The starting design is a nanobody that sits against a mostly helical face of a tetratricopeptide repeat protein from Bacillus.

Target sequence: MKDEYMTPITYYIRAERQFPGISVSIEKAEFQFKMAEVYYHMKMTIVSMYFAERAYNIYKKYELYSVRLIQCHFVIAGNYDDLENHEKALPHLNQALRGA

Starting nanobody: QVQLQESGGGLVQAGGSLRLSCATSTHDSSIRAMAWFRQAPGKEREFVAVLFLRSGVTDYANSVKNRFTISRDNAKNTVYLQMNSLKPEDTAVYYCAATGYFYNLRTASSYANWGQGTQVTVSS

The predicted pose of the binder on its target:
């Protein structure tokens, strides 16, 4: 039977075939994003942005989890807003709002 | 402890306008964004609009874009929602919300502080 029925696991298997090693990279990105959130809440802006940018680069490389790309933009924009650097915050905020 | 108080709700005919206000009880420089949500009976709170206080950036739900405008009074800690071209489907309790963090600000769980709500009823 041709399986036209797509499940979350089926999508994951197809992604792994197209991008070998993606599951390991995504686990790393999820950890880095969690660290970015934690440090953002602690107002440790430089450390937060370091982790957010690294997570973003992994998510962007595989073009999966567009929600996470949006979330990375929000965290980076929020950190720049905390620094009152609106020039750098604005591009990230615009990307986050357009992708929402 | 920050408290938010909405006012300006009421009954209006379709096509009419209302202006809602959200006043804060104290100054809180840690607030970075303020938003309006609405809730019809038995429904979850639905995003309407957000204002990023330091940058002035705004964002709107598609259903209200070009009809509603979020703004604030520079001299006061008051955020407004100007609602034009009102439709019966805009009928809801409108809530003001505030947060100190940038997250997915279209989601109610991203907001730590909420007002009590003001009823808006749009008759056909």
């Amino acid at each position: 039977m041709k399986d036209e029925y797509m499940t979350p696991i089926t999508y994951y298997i197809r992604a792994e075939r197209q991008f070998p090693g993606i599951s390991v990279s995504i686990e790393k990105a999820e950890f880095q994003f969690k660290m970015a959130e934690v440090y953002y809440h602690m107002k440790m802006t430089i450390v937060s942005m370091y982790f957010a940018e690294r997570a973003y680069n992994i998510y962007k490389k595989y073009e999966l989890y567009s929600v996470r790309l949006i979330q990375c933009h929000f965290v980076i924009a929020g950190n720049y807003d905390d620094l009152e650097n609106h020039e750098k915050a604005l591009p990230h905020l615009n990307q986050a709002l357009r992708g929402a | 402890q920050v408290q938010l108080q909405e006012s300006g709700g009421g009954l209006v005919q379709a096509g009419g306008s209302l202006r809602l206000s959200c006043a804060t009880s104290t100054h809180d420089s840690s607030i970075r964004a303020m938003a309006w949500f609405r809730q019809a009976p038995g429904k979850e709170r639905e995003f309407v609009a957000v204002l990023f206080l330091r940058s002035g950036v705004t964002d709107y739900a598609n259903s209200v874009k070009n009809r509603f405008t979020i703004s604030r009074d520079n001299a006061k800690n008051t955020v407004y929602l100007q609602m034009n071209s009102l439709k019966p489907e805009d009928t809801a309790v409108y809530y003001c919300a505030a947060t100190g963090y940038f997250y997915n600000l279209r989601t109610a769980s991203s907001y730590a502080n909420w007002g009590q709500g003001t009823q808006v009823t749009v008759s056909s």

Residues are numbered sequentially along each chain, not by an antibody scheme. The binder's CDR3 lays Tyr101, Phe102 and Tyr103 around target Tyr40, while CDR2 brings Phe52, Val57 and Asp59 to target Leu93 and Leu97, and Arg54 to target Asp81 and His86. In CDR1, Arg32 reaches target Asp81 and Asp82. All structures and changes in binding described here are predictions, not measurements.

What happens with Y101R/L105F? In CDR3, Tyr101 rests on target Tyr40, His41 and Lys43 and hydrogen bonds to the His41 backbone, while Leu105 only grazes target Phe74. The design ranks far lower than the start. Phe105 settles against target Phe74 and Leu97, but Arg101 merely brushes Tyr40 and His41, so losing the tyrosine's contacts probably outweighs the added packing.

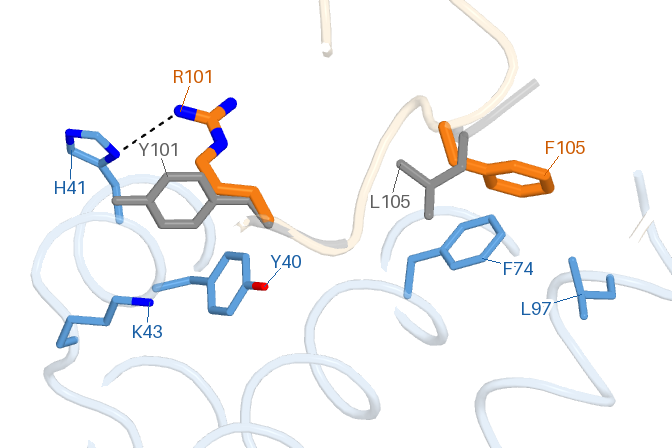
Y101R/L105F, with old side chains in gray, new ones in orange, and target Tyr40, His41, Lys43, Phe74 and Leu97 in blue. In every panel, a dashed line is a polar contact in that particular model; a bond that most other predictions lack is treated as absent in the text.

How does R54F/R106I fare? Binder Arg54 lies against target Asp81 and His86 and hydrogen bonds to the Asp81 backbone; Arg106 in CDR3 just reaches target Ala100. The pair is predicted to be very damaging relative to the start. No reliable pose emerges, but phenylalanine's side chain cannot donate that hydrogen bond, which may contribute.

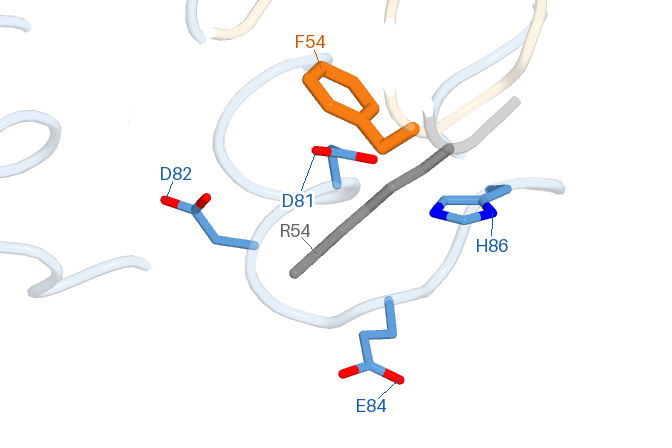
R54F beside target Asp81, Asp82, Glu84 and His86.

What about Y101K/L105I, which replaces the tyrosine on target Tyr40, His41 and Lys43 and the leucine near target Phe74? By the score, it is far inferior to the start. Lys101 packs against His41 alone, without the backbone hydrogen bond. Although Ile105 meets Phe74 and binder Arg54 gains a salt bridge to target Asp81, a flexible, positive chain near Lys43 seems a poor substitute for the ring.

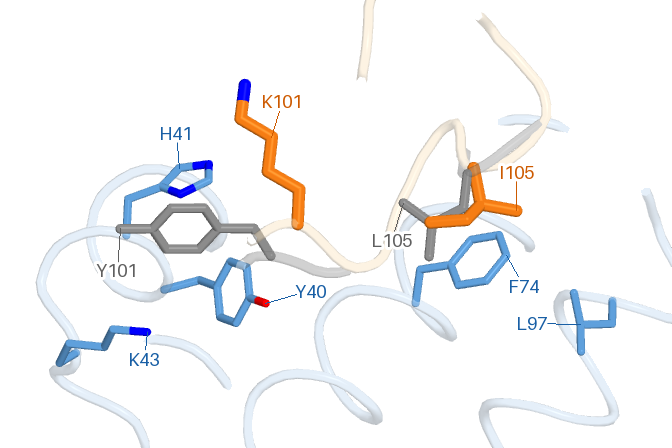
Y101K/L105I with target Tyr40, His41, Lys43 and Phe74.

Where does F102Q/N104K land? Binder Phe102 nestles among target Phe74, Ala77, Gly78, Asp81 and Leu93, its backbone hydrogen bonded to target Tyr40, while binder Asn104 skims Phe74. The design ranks far below the start and cannot be placed with confidence. Small alanine and glycine residues leave room on a helix for a ring, and polar glutamine would plausibly fill that space poorly.

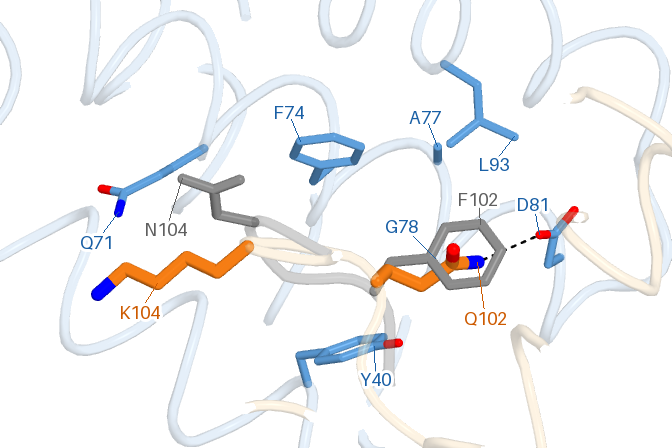
F102Q/N104K among target Tyr40, Phe74, Ala77, Gly78 and Leu93.

What follows from R32I/Y101G? Binder Arg32 forms salt bridges with target Asp81 and Asp82, though it lies near the like charge of target Lys43, and Tyr101 covers the patch around target His41. These replacements are predicted to be severely damaging against the start. The pose is uncertain, but any relief of repulsion probably counts for less than removing both the salt bridges and the ring.

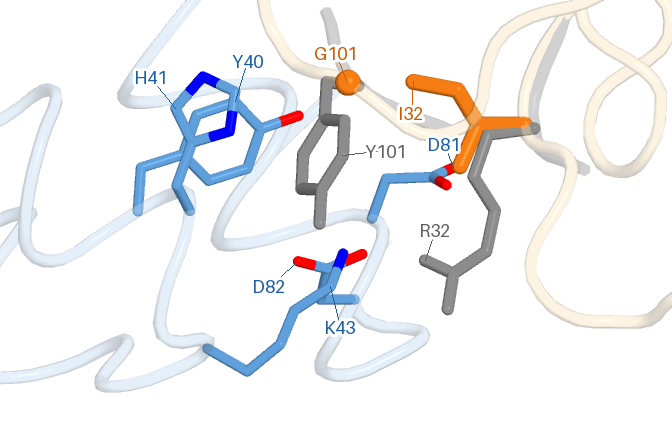
R32I/Y101G laid onto the starting pose, with target Tyr40, His41, Lys43, Asp81 and Asp82.

How does F102H/Y103N compare? Binder Phe102 occupies the hollow by target Ala77 and Gly78, and Tyr103 leans on target Tyr40 and His41, hydrogen bonding to the latter. The design scores as greatly inferior to the start, with no dependable pose. Histidine may be too small and polar for the hollow, although this pair alone cannot separate the two replacements.

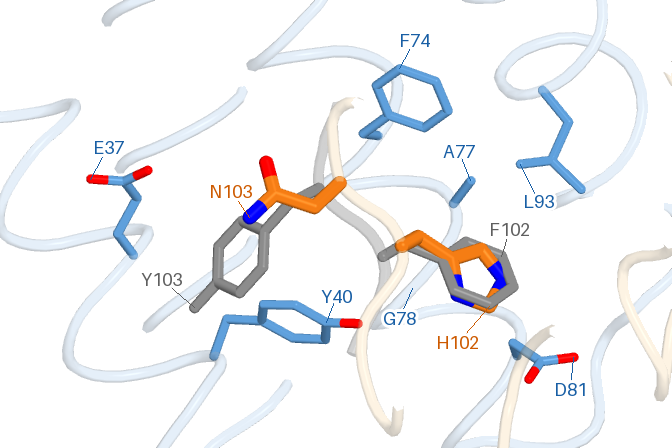
F102H/Y103N near target Glu37, Tyr40, Phe74, Ala77 and Gly78.

And F102N/N104W, which removes the ring from that hollow and puts a larger one where binder Asn104 grazes target Phe74? It ranks far lower than the start. There are no trustworthy contacts to read, but tryptophan at 104 apparently does not make up for the missing phenylalanine.

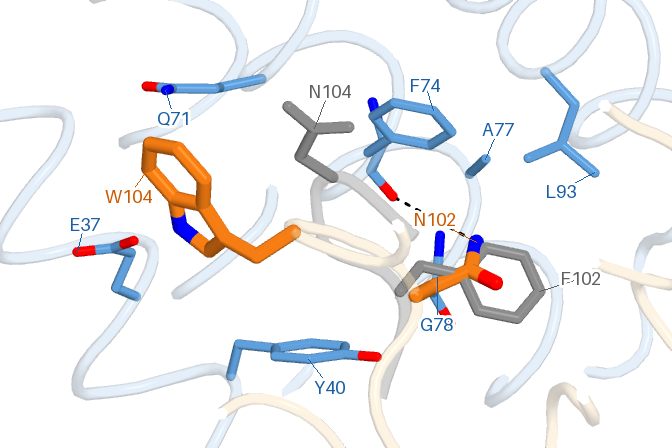
F102N/N104W with target Tyr40, Gln71, Phe74, Ala77 and Gly78.

What does F52I/F102H do? Binder Phe52 covers target Leu93 and Leu97, and Phe102 meets that same Leu93 from its hollow. Compared with the start, the change is predicted to be highly damaging, and the pose is unresolved. Shrinking both side chains may leave this hydrophobic surface poorly covered, though the share due to position 52 is unknown.

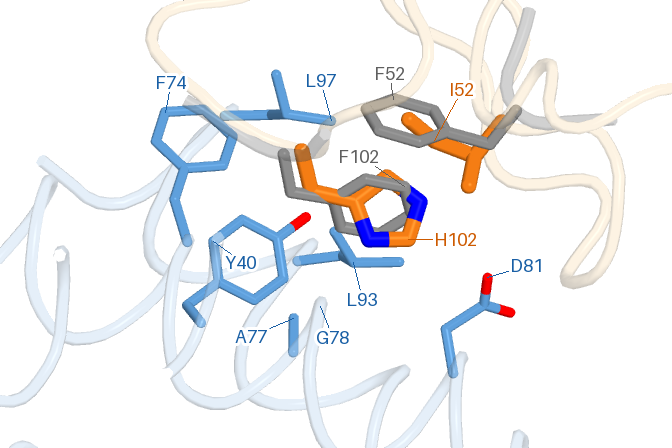
F52I/F102H around target Phe74, Ala77, Gly78, Leu93 and Leu97.

What should we expect of S55T/L105M? Ser55 in CDR2 lightly touches target His86 and Leu93, as Leu105 does target Phe74. This design ranks higher than the start and becomes the running best, so both replacements carry forward. Thr55 now packs against target His86 and Leu90, and Met105 against Phe74. An extra methyl group and a longer, flexible chain plausibly tighten loose contacts, but neither can take the credit alone.

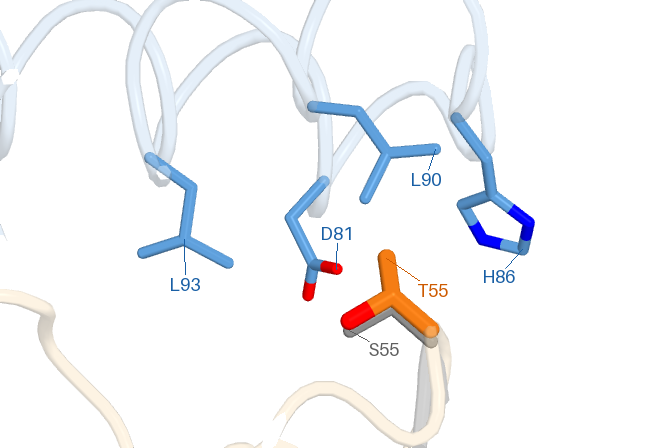
S55T beside target Asp81, His86, Leu90 and Leu93.

How does Y103S/M105E perform on this new background? Here binder Tyr103 touches and hydrogen bonds to target His41, and Met105 rests on target Phe74. The design is far inferior to the running best by the score, and its placement is unreliable. A charged carboxylate beside the nonpolar Phe74 ring is a possible cause, though the serine may also matter.

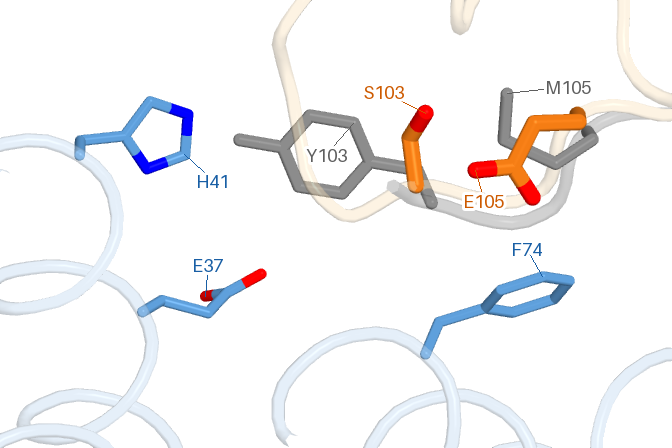
Y103S/M105E laid onto the earlier design's pose, with target Glu37, His41 and Phe74.

What comes of R54K/M105Y? Binder Arg54 now lies along target Asp81, Glu84 and His86, still hydrogen bonded to the Asp81 backbone, while Met105 contacts target Phe74. The design ranks far below the running best and yields no convincing pose. Lysine keeps the charge but lacks arginine's flat, hydrogen-bonding guanidinium group; that loss, the bulk of tyrosine, or both could be responsible.

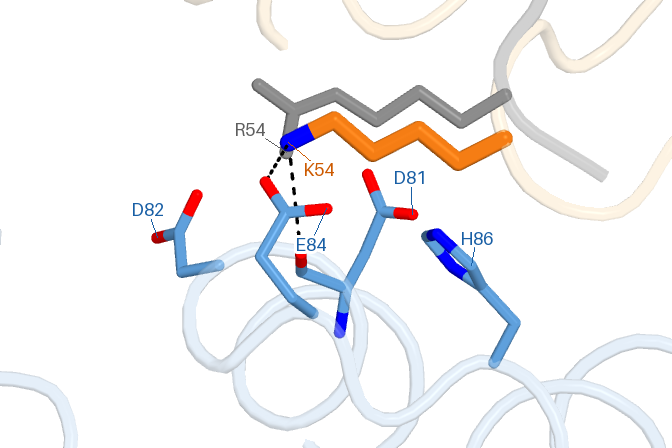
R54K near target Asp81, Asp82, Glu84 and His86.

What if the same arginine on target Asp81 and methionine on target Phe74 become small and polar, as in R54N/M105S? This is predicted to be very damaging relative to the running best. No clear pose is available, but both side chains may be too short to reach their former partners.

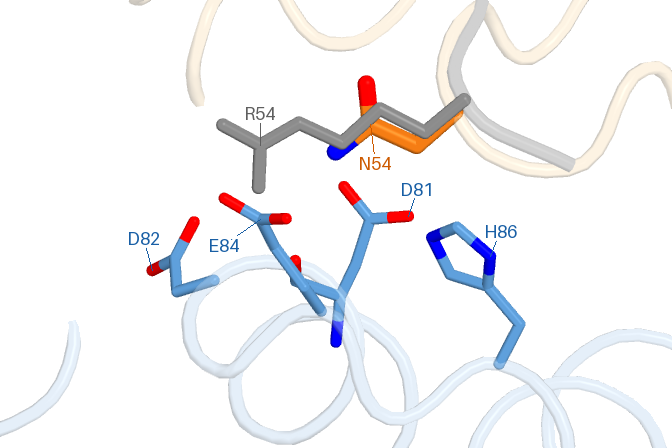
R54N laid onto the earlier design's pose, with target Asp81, Asp82, Glu84 and His86.

Where does D59L/F102Y stand? Binder Asp59 sits against target Leu97, and Phe102 fills the hollow bordered by target Asp81. The design ranks far lower than the running best. Leu59 still meets Leu97, and Tyr102 keeps the ring's contacts while adding a hydrogen bond to Asp81. Binder Tyr103 also gains contact with target Glu37, and Arg106 a hydrogen bond to the target's Ala100 backbone. However, binder Tyr101 loses its bond to the target's His41 backbone and its packing on Lys43. The added hydroxyl may shift the loop, but the contacts do not fully explain so large a drop.

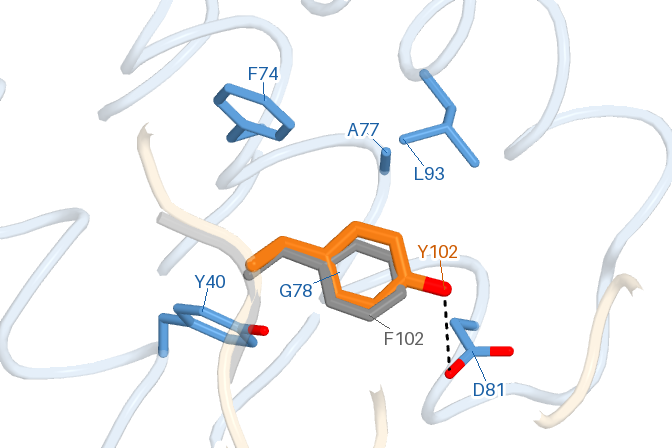
F102Y among target Tyr40, Phe74, Ala77, Gly78, Asp81 and Leu93.

What is the effect of Y103N/A112P? Binder Tyr103 has its packing and hydrogen bond with target His41, while Ala112, late in CDR3, has no lasting target contact. The design is superior by the score and becomes the running best, keeping both replacements. Asn103 only brushes target Phe74 and Pro112 stays essentially clear of the target, so their contacts do not explain the gain. Proline might stiffen the loop, but that is conjecture. Since Tyr103 is dispensable here, the earlier drop with F102H/Y103N more likely reflects the histidine.

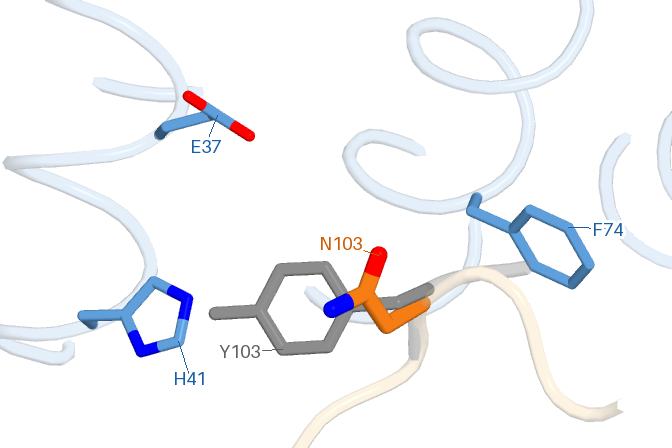
Y103N with target Glu37, His41 and Phe74.

What does Y101Q/F102Q bring? Binder Tyr101 still lies across target Tyr40, His41 and Lys43 with its hydrogen bond to the His41 backbone, and Phe102 still sits between target Phe74 and Leu93. By the score, the design is far inferior to the running best, and how it would sit is unclear. Glutamine can form hydrogen bonds, but it probably cannot supply the broad, flat packing surface of either ring.

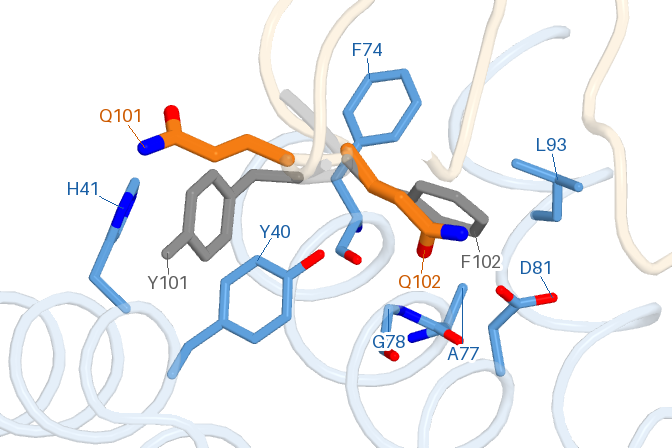
Y101Q/F102Q laid onto the earlier design's pose, with target Tyr40, His41, Phe74, Ala77, Gly78 and Leu93.

How does R54P/T55V turn out? In the running best, binder Arg54 adds a salt bridge with target Glu84 to its packing and its hydrogen bond to the Asp81 backbone, and Thr55 rests on target His86 and Leu90. The pair is predicted to be strongly damaging by comparison. Pro54 and Val55 each pack against His86 only. Binder Phe52 picks up contact with target Phe74, but Met105 loses its packing there, and binder Gly100 loses a backbone hydrogen bond to target Lys43. Removing the arginine's polar contacts and constraining the CDR2 backbone may alter how the whole nanobody sits.

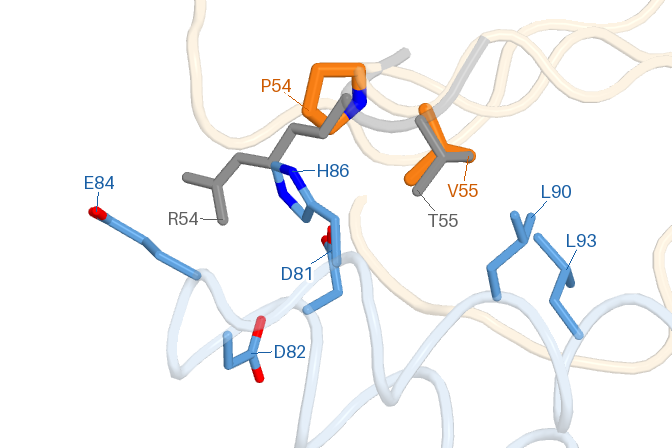
R54P/T55V with target Asp81, Glu84, His86, Leu90 and Leu93.

The best design overall is S55T/Y103N/L105M/A112P, which ranks higher than the start and has a confidently predicted interface.

Final nanobody: QVQLQESGGGLVQAGGSLRLSCATSTHDSSIRAMAWFRQAPGKEREFVAVLFLRTGVTDYANSVKNRFTISRDNAKNTVYLQMNSLKPEDTAVYYCAATGYFNNMRTASSYPNWGQGTQVTVSS

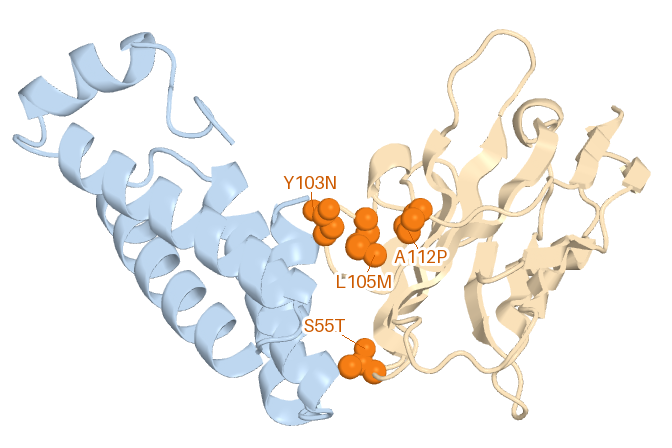
The whole final complex, with the target in pale blue, the binder in pale orange and the side chains of S55T/Y103N/L105M/A112P as orange spheres.

What, then, does this target want from a binder? Because the replacements come in pairs, each position's role is an inference, but the predictions consistently favor two aromatic rings in CDR3. Binder position 102 suits a nonpolar phenylalanine in the hollow formed by target Phe74, Ala77, Gly78, Asp81 and Leu93, and position 101 suits a tyrosine across target Tyr40, His41 and Lys43. Beside them, the predictions favor arginines facing the acidic patch, with binder Arg32 on target Asp81 and Asp82, and binder Arg54 on target Asp81, Glu84 and His86.

Around that core, they favor close, largely nonpolar packing: binder Phe52 on target Leu93 and Leu97, Thr55 on target His86 and Leu90, and a flexible Met105 on target Phe74. Binder Val57 and Asp59 help cover the same leucines as Phe52. Position 103 does not need a ring, at least when asparagine there is accompanied by Pro112.

The predictions argue against smaller polar residues at 102, and even tyrosine there ranks far lower when paired with D59L. They also disfavor the designs with a positive chain, glycine or glutamine at 101, and every design that gives up Arg54, even for lysine. New contacts elsewhere are no guarantee of better predicted binding when these central ones are disturbed.